Editing a nanobody against a bacterial aminoacyl transferase

A helical tyrosine, able to offer both an aromatic face and a hydrogen bond, marked the binding site on leucyl/phenylalanyl-tRNA--protein transferase from Candidatus Marinarcus aquaticus. The binder was a nanobody of 120 residues. All structures and outcomes described here were computed, and none was checked by experiment.

Target sequence: MQFEYALLDFKELHVSKKVQSLLDKHTFTLVKNERFEEVIQQINGYHKDSWLLPQYTQILKTLFKTPSRDFELCSFELIEKKSNQLIAGELGYCIGKTYTSLTGFFKKEAQYNNCGKLQLVMLAHYLEQHDFDLWNLGHACMSYKIDLGAKVYQREAFLKRWFKAII

Starting nanobody: EVQLVESGGGLVQAGGSLRLSCAASGFLDIDDLLTWYRQAPGKEREWVAAILNNGKTVYADSVKGRFTISRDNSKNTVYLQMNSLKPEDTAVYYCNVLRFDGGPDEEPYWGQGTQVTVSS

A model of the two together, with the target as the first chain:
Amino acid sequence: MQFEYALLDFKELHVSKKVQSLLDKHTFTLVKNERFEEVIQQINGYHKDSWLLPQYTQILKTLFKTPSRDFELCSFELIEKKSNQLIAGELGYCIGKTYTSLTGFFKKEAQYNNCGKLQLVMLAHYLEQHDFDLWNLGHACMSYKIDLGAKVYQREAFLKRWFKAII
Amino acid sequence: EVQLVESGGGLVQAGGSLRLSCAASGFLDIDDLLTWYRQAPGKEREWVAAILNNGKTVYADSVKGRFTISRDNSKNTVYLQMNSLKPEDTAVYYCNVLRFDGGPDEEPYWGQGTQVTVSS
């Protein structure tokens, strides 16, 4: 069995000029675990073929309510400060010093261009500030992960890093 | 491939106990979540309990305190101990595997189901 994983080392983060401009405006804030239910609802409406099916939602809600050092389900929320609107977000989980992204959404209106990437950049800053060792972005086939600065690891190399970081 | 076989269902009186088993064959990954669902006639399948490969357990509110999920790694088997059974627990019980690892999208693995009938 052979898997490829997109991992981000935070010092390798790439921030495009467009995203840097959004950061410099200070229009948005990133928060954690403040709108979990709304993130679930937005993800379900966003993805036509999401693995986040209704039968998994109850499990996710229960995991969110019962965090532990061995597993914490998290939501992250990109909020427009003036409107208090949820613009982008994702679900992921923490094990030790690792964070793994599961799925997310972003608003596609033109005024929110690049806010999906902004959410990822601000999440990278959050994870680095909280001493995470790595960000597992999952399946390597999506170009935005590489554009963000992630690198592709084969399963054996990934597992060596992952097992070290979850202690 | 992963194959799932449920067993241990049957007829029991209210207040009684049953133990369901789910034997898995094939490869289970480090983040795989082994779960029990149930489906009563005319209702949607609902989640009952789950256990992570590292032993963390979670339960639906309707069964918390009455049901216990566990696993025997040597037999690659997951159990659901059901105590204080109620007629409302009558359903076909299914086990499946949910993958959390951020890899390729995969359909859940479903077992064949085992009937539990709780008489009053």
């Amino acid at each position: 069995m052979q898997f490829e994983y997109a991992l981000l080392d935070f010092k390798e983060l790439h921030v495009s000029k467009k995203v840097q401009s959004l950061l410099d405006k200070h229009t948005f804030t990133l928060v954690k675990n403040e709108r979990f239910e709304e993130v679930i609802q937005q993800i379900n409406g966003y993805h036509k073929d999401s693995w986040l099916l209704p039968q998994y939602t109850q499990i996710l809600k229960t995991l969110f309510k019962t965090p532990s050092r061995d597993f914490e389900l998290c939501s992250f929320e990109l909020i427009e400060k003036k409107s208090n609107q949820l613009i982008a977000g994702e679900l992921g989980y923490c094990i030790g010093k690792t964070y793994t992204s599961l799925t997310g959404f972003f608003k596609k209106e033109a005024q929110y261009n690049n806010c999906g990437k902004l959410q990822l950049v601000m999440l990278a800053h959050y994870l680095e500030q909280h001493d995470f060792d790595l960000w597992n972005l999952g399946h390597a086939c999506m170009s935005y992960k590489i554009d963000l600065g992630a690198k592709v690891y084969q399963r054996e190399a990934f597992l060596k890093r992952w097992f070290k970081a979850i202690i | 491939e992963v194959q799932l076989v449920e067993s241990g269902g049957g007829l029991v009186q209210a207040g009684g106990s049953l133990r369901l088993s789910c034997a898995a064959s094939g490869f289970l990954d480090i983040d795989d979540l082994l779960t029990w669902y149930r489906q009563a006639p005319g209702k949607e399948r609902e989640w009952v309990a789950a256990i992570l490969n590292n032993g963390k357990t979670v339960y639906a509110d309707s069964v918390k305190g009455r049901f216990t999920i566990s696993r025997d790694n040597s037999k690659n088997t997951v159990y659901l101990q059901m105590n204080s059974l109620k007629p409302e627990d009558t359903a076909v019980y299914y086990c499946n595997v949910l993958r959390f690892d951020g890899g390729p999208d995969e359909e859940p693995y479903w077992g064949q189901g085992t009937q539990v009938t709780v008489s009053s």

Residues were numbered sequentially along each chain, without an antibody numbering scheme. Each round edited the best design so far, called the template, and was compared with it.

Round 1 made D29S+D31E+D101R. In CDR1, Asp29 had formed a salt bridge with target Arg155 and Asp31 a hydrogen bond with target Tyr93, while Asp101 in CDR3 had no stable partner. Predicted affinity fell, and the variant could not be placed reliably. Losing the salt bridge may have contributed, but the edits could not be separated.

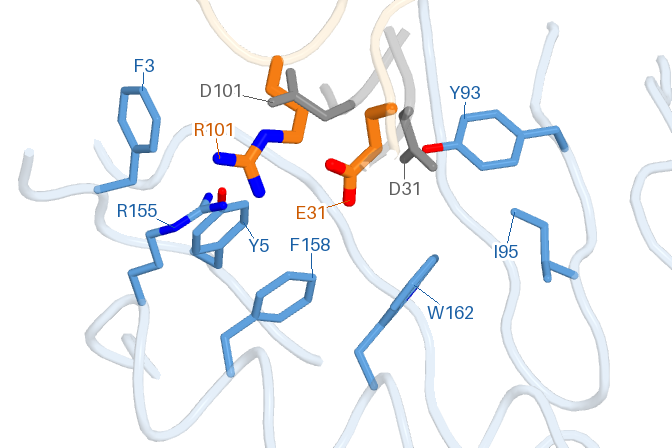
D101R and D31E, overlaid on the template pose, are shown with old side chains in gray, new ones in orange and target residues, including Tyr93 and Arg155, in blue. Throughout, dashed lines are the polar contacts of just the one model drawn; the description keeps to bonds found in a majority of the models.

Round 2 introduced T35W at the end of CDR1, where threonine had only grazed target Ile59. The variant was less likely to bind, by the model. No dependable pose emerged, perhaps because an indole ring needed more room than the target helix left.

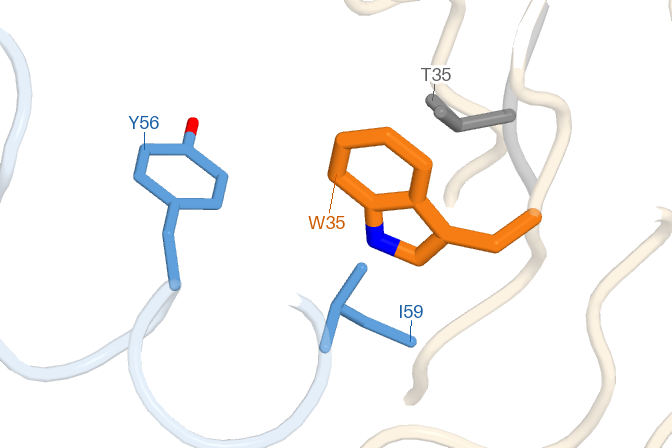
T35W is shown beside target Tyr56 and Ile59.

Round 3 combined L52R+D105N. Leu52 in CDR2 had rested against target Phe71, and Asp105 in CDR3 had brushed target Asp49 and Trp51. The pair was predicted to destabilize the complex severely, leaving the pose uncertain. Bringing a charge into a hydrophobic contact was one plausible cause.

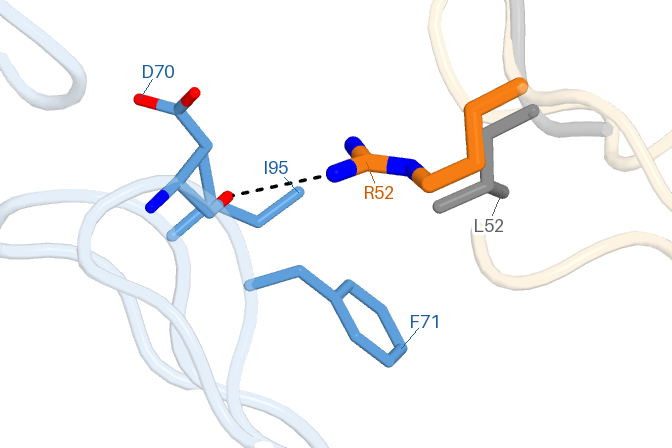
L52R is shown near target Asp70, Phe71 and Ile95.

In round 4, L33D+F100P replaced a CDR1 leucine that lay against target Ile59 and a CDR3 phenylalanine that met target Trp51 and Leu60. Predicted affinity dropped sharply, with no convincing placement. Both edits removed nonpolar surface, and proline also restricts the backbone, so either could have been responsible.

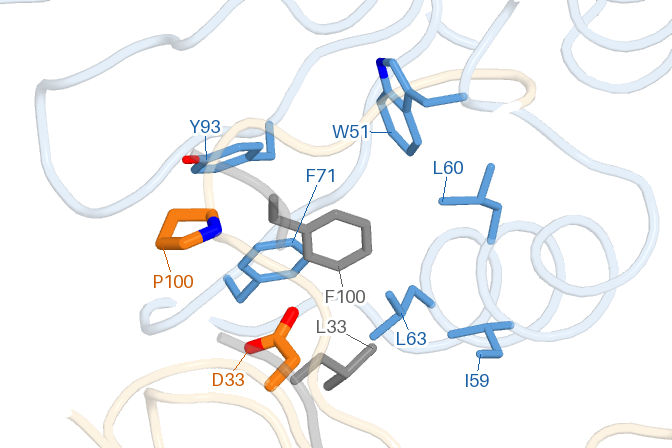
L33D and F100P are overlaid on the template pose near target Trp51, Ile59 and Leu60.

Round 5 tested I30T+L98S. Ile30 in CDR1 had contacted target Trp162, and Leu98 in CDR3 the helical tyrosine, target Tyr56. The variant scored far below the template in the prediction and had no reliable pose. Small hydroxyl side chains were probably poor substitutes against these aromatic rings.

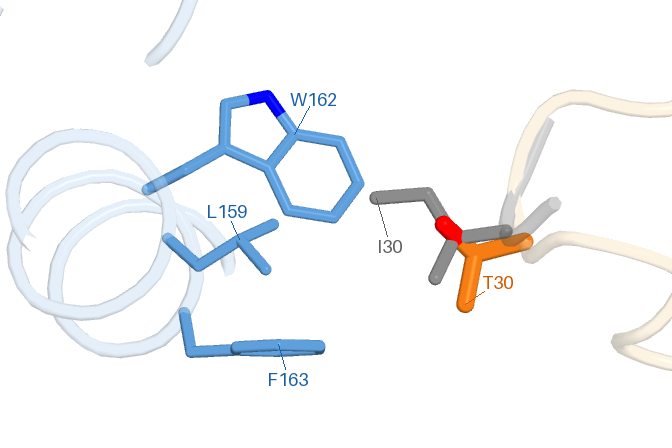
I30T is overlaid on the template pose near target Leu159, Trp162 and Phe163.

Round 6 made I30V+F100D+P104F, again altering the partners of target Trp162, Trp51 and Leu60, along with a CDR3 proline that lacked a lasting contact. By the model, binding became much less likely, and the pose was unresolved. An aspartate on a nonpolar surface was a reasonable suspect, though it was not tested alone.

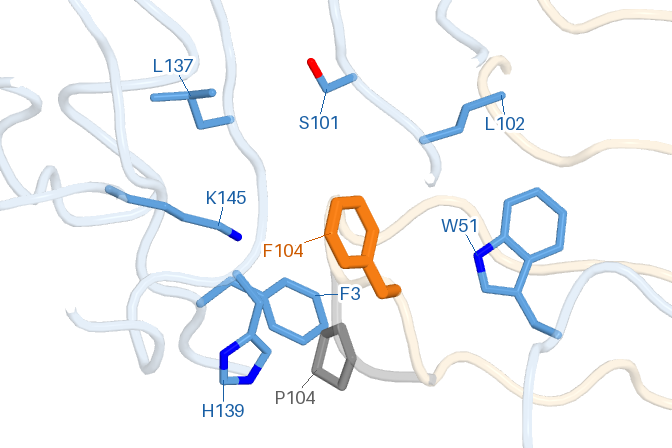
P104F is overlaid on the template pose among target Trp51, Leu102, His139 and Lys145.

Round 7 introduced E106A, at a CDR3 glutamate with no consistent target contact. Predicted affinity rose greatly, and the variant became the template. Ala106 settled against target Trp51 and the pose shifted. Binder Phe27 moved from target Met1 to Phe3, while binder Asp29 and Asp31 gained hydrogen bonds to target Tyr5 and Asn136, respectively. Removing an unpaired charge may have let the loop approach a hydrophobic surface.

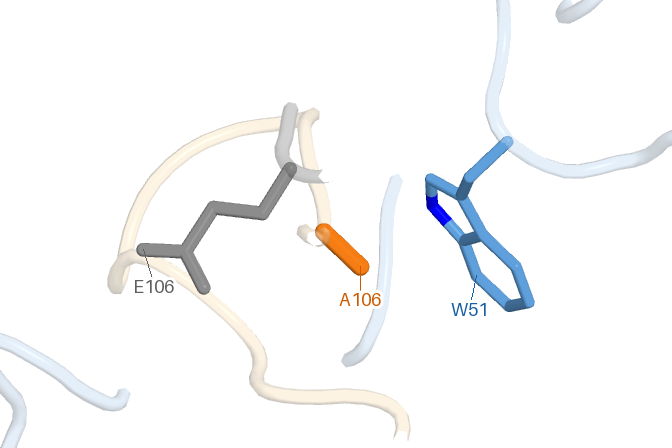
E106A is shown beside target Trp51, with the earlier binder overlaid on the new pose.

In round 8, G102I replaced a CDR3 glycine whose backbone had hydrogen-bonded to target Lys145. The edit was predicted to destabilize the complex strongly. Isoleucine contacted target Ser101, Leu137, Gly138 and Lys145, but the hydrogen bond was gone. The loop probably depended on glycine's small size or backbone freedom.

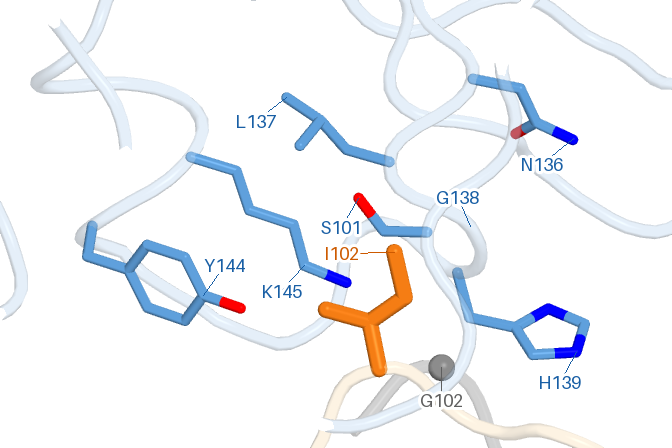
G102I is shown among target Ser101, Leu137, Gly138 and Lys145.

Round 9 tested I30V alone, at a CDR1 position now enclosed by target Tyr5, Phe158, Leu159 and Trp162. The model placed it far below the template. Valine kept the same neighbors, but elsewhere, amid small gains, binder Asp31 lost its bond to target Tyr93 and binder Val58 left target Thr62. The shorter side chain may have underfilled the pocket, although the contacts hardly explained so large a loss.

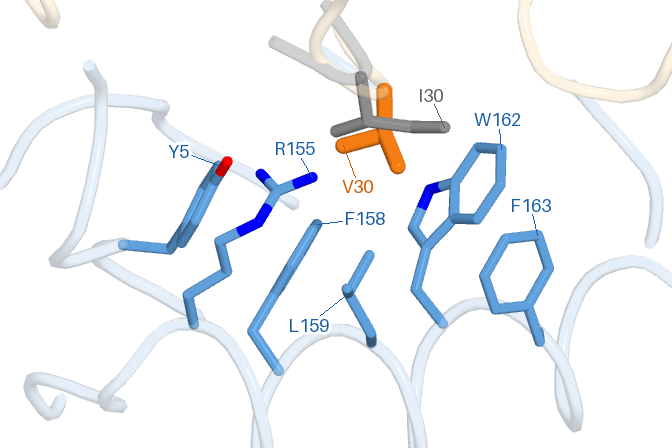
I30V is shown among target Tyr5, Phe158, Leu159 and Trp162.

Round 10 made N96Y at the base of CDR3, where asparagine had both lain against target Tyr56 and hydrogen-bonded to it. Predicted affinity fell steeply. The new ring kept the packing without the bond, and framework Tyr37 lost its hold on target Gln55. Some contacts formed elsewhere, but the added bulk appeared to disturb a close polar fit.

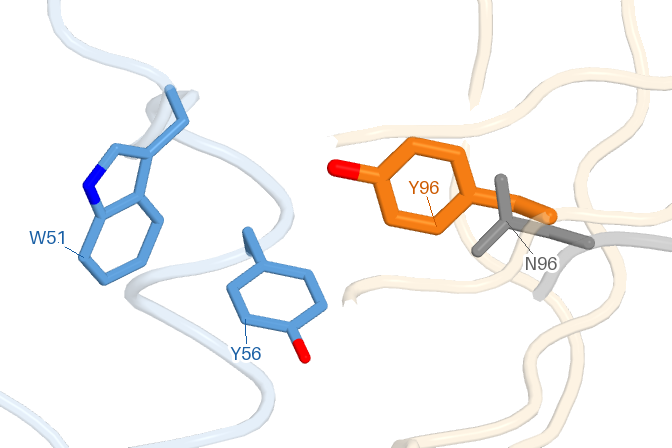
N96Y is shown beside target Trp51 and Tyr56.

Round 11 combined D31I+L98H+F100G. Asp31 had hydrogen-bonded to target Tyr93 and Asn136, Leu98 had touched target Trp51 and Tyr56, and Phe100 target Trp51 and Leu102. This variant was far less likely to bind, by the model, and could not be positioned with confidence. Polar and hydrophobic contacts were altered together, so no single cause could be assigned.

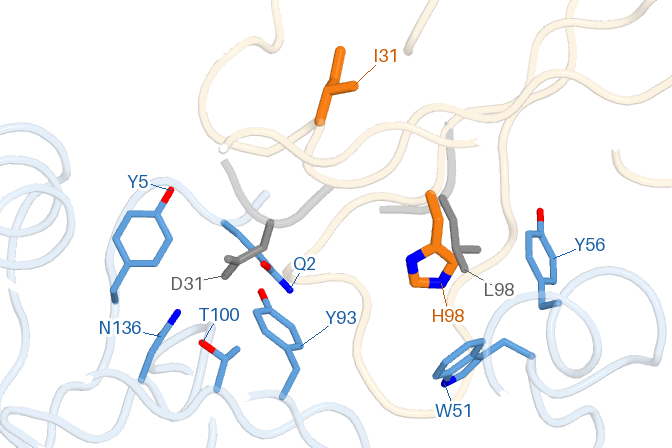
D31I and L98H are overlaid on the template pose near target Trp51, Tyr56, Tyr93 and Asn136.

Round 12 made D31N+A106M+P108D. Besides the same hydrogen-bonding Asp31, it changed the alanine on target Trp51 and a CDR3 proline that skimmed target Tyr56. The set was predicted to stabilize the complex and was carried forward. Asn31 lay against target Leu102, Met106 reached target Leu53 and Thr103, and Asp108 hydrogen-bonded to target Tyr56. The longer nonpolar side chain and the new bond may have outweighed losses that included the salt bridge from binder Asp29 to target Arg155, but no edit was isolated.

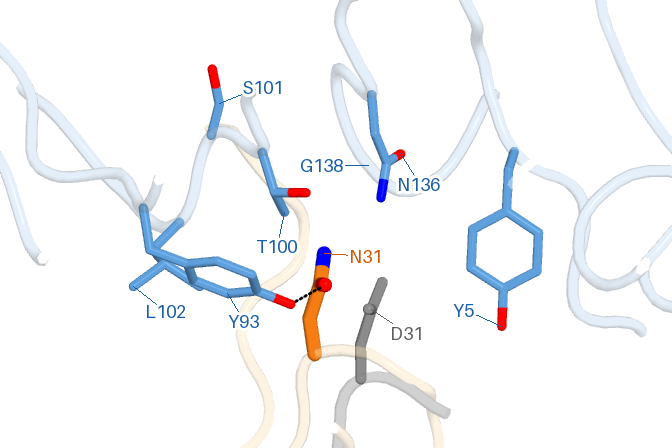
D31N is shown near target Tyr93, Leu102 and Asn136.

Round 13 introduced G102D+G103D in CDR3, where the glycine backbones had hydrogen-bonded to target Leu102 and Thr103, respectively. The result scored far below the template in the prediction. Asp102 instead formed a salt bridge with target Lys145 and a bond to the backbone of target Cys141, while Asp103 touched target Met142. As with isoleucine at 102, new side-chain contacts apparently could not replace the close backbone fit that glycine allowed.

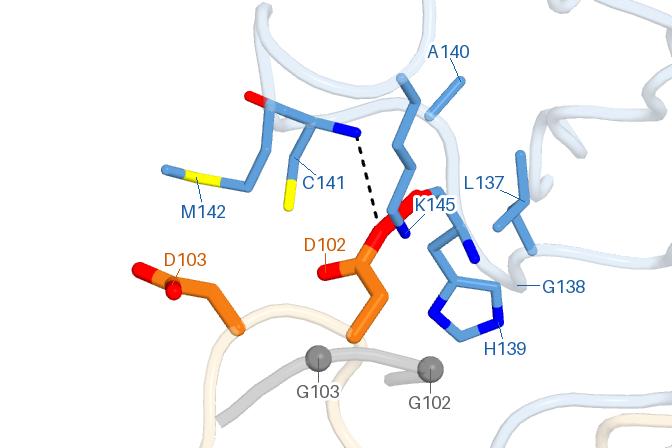
G102D and G103D are shown near target Cys141, Met142 and Lys145.

In round 14, G55I+M106L changed a CDR2 glycine with no regular partner and the methionine touching target Leu53 and Thr103. Predicted affinity rose, and this design became the template. Ile55 covered target Ile95, Leu106 retained target Thr103, and binder Leu52 and Asn53 engaged target Tyr93, although a few nearby contacts lapsed. Added hydrophobic contact on the target strand may have helped, but the credit belonged to the pair.

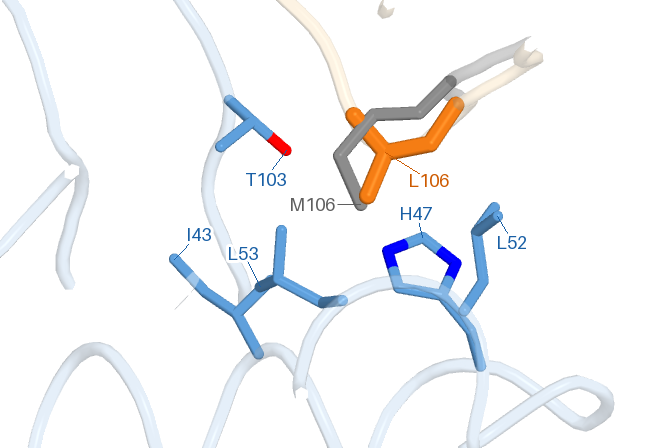
M106L is shown near target Leu52, Leu53 and Thr103.

Round 15 tested F100Y+P104L in CDR3. Phe100 had lain on target Leu102 and Thr103, and Pro104 had rested against target Tyr46 while its backbone hydrogen-bonded to target His47. Binding became less likely, by the model. Tyr100 kept the same partners, but Leu104 only grazed His47, and binder Asp101 lost its contacts with target His139. Proline may have held the loop in shape, though an effect of the added hydroxyl could not be excluded.

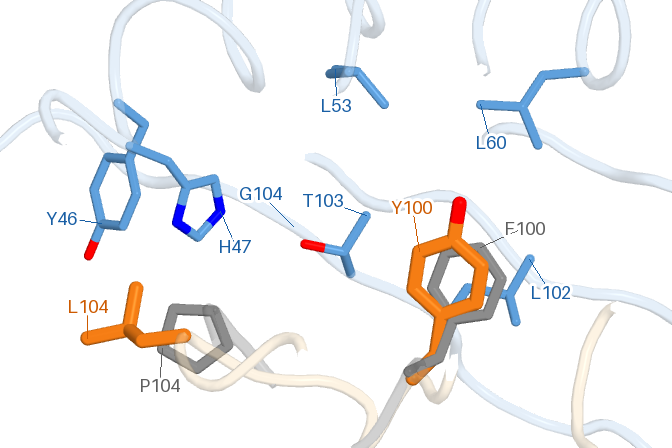
F100Y and P104L are shown near target Tyr46, His47, Leu102 and Thr103.

The best design was that of round 14, carrying D31N+G55I+E106L+P108D relative to the start. It had a confidently modelled interface and a much higher predicted affinity than the starting nanobody.

Final nanobody: EVQLVESGGGLVQAGGSLRLSCAASGFLDINDLLTWYRQAPGKEREWVAAILNNIKTVYADSVKGRFTISRDNSKNTVYLQMNSLKPEDTAVYYCNVLRFDGGPDLEDYWGQGTQVTVSS

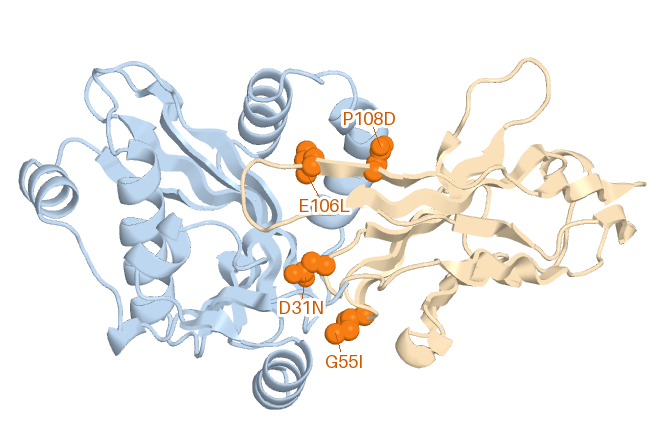
The final complex is shown with the target in pale blue, the binder in pale orange and the side chains that differ from the start as orange spheres.

The predictions favored a binder that paired hydrophobic cover with closely fitted hydrogen bonds. Target Tyr56 was best served by compact polar partners, Asn96 and Asp108, beside the nonpolar Leu98. The pocket at target Phe158 and Trp162 preferred isoleucine to valine at binder position 30. Binder Leu33 and Trp47 covered target Ile59, binder Leu52 and Ile55 covered target Phe71 and Ile95, and binder Asn31 and Asn53 hydrogen-bonded to target Tyr93.

In CDR3, the model favored Phe100 against target Leu102 and Thr103, glycines at 102 and 103 for backbone bonding to that strand, Pro104 against target Tyr46, and a nonpolar side chain at 106. Several of these preferences rested only on combined edits. The changes it disfavored were glutamate at 106, large rings at 35 or 96, side chains on the CDR3 glycines, and sets of edits that made the hydrophobic contacts polar or charged.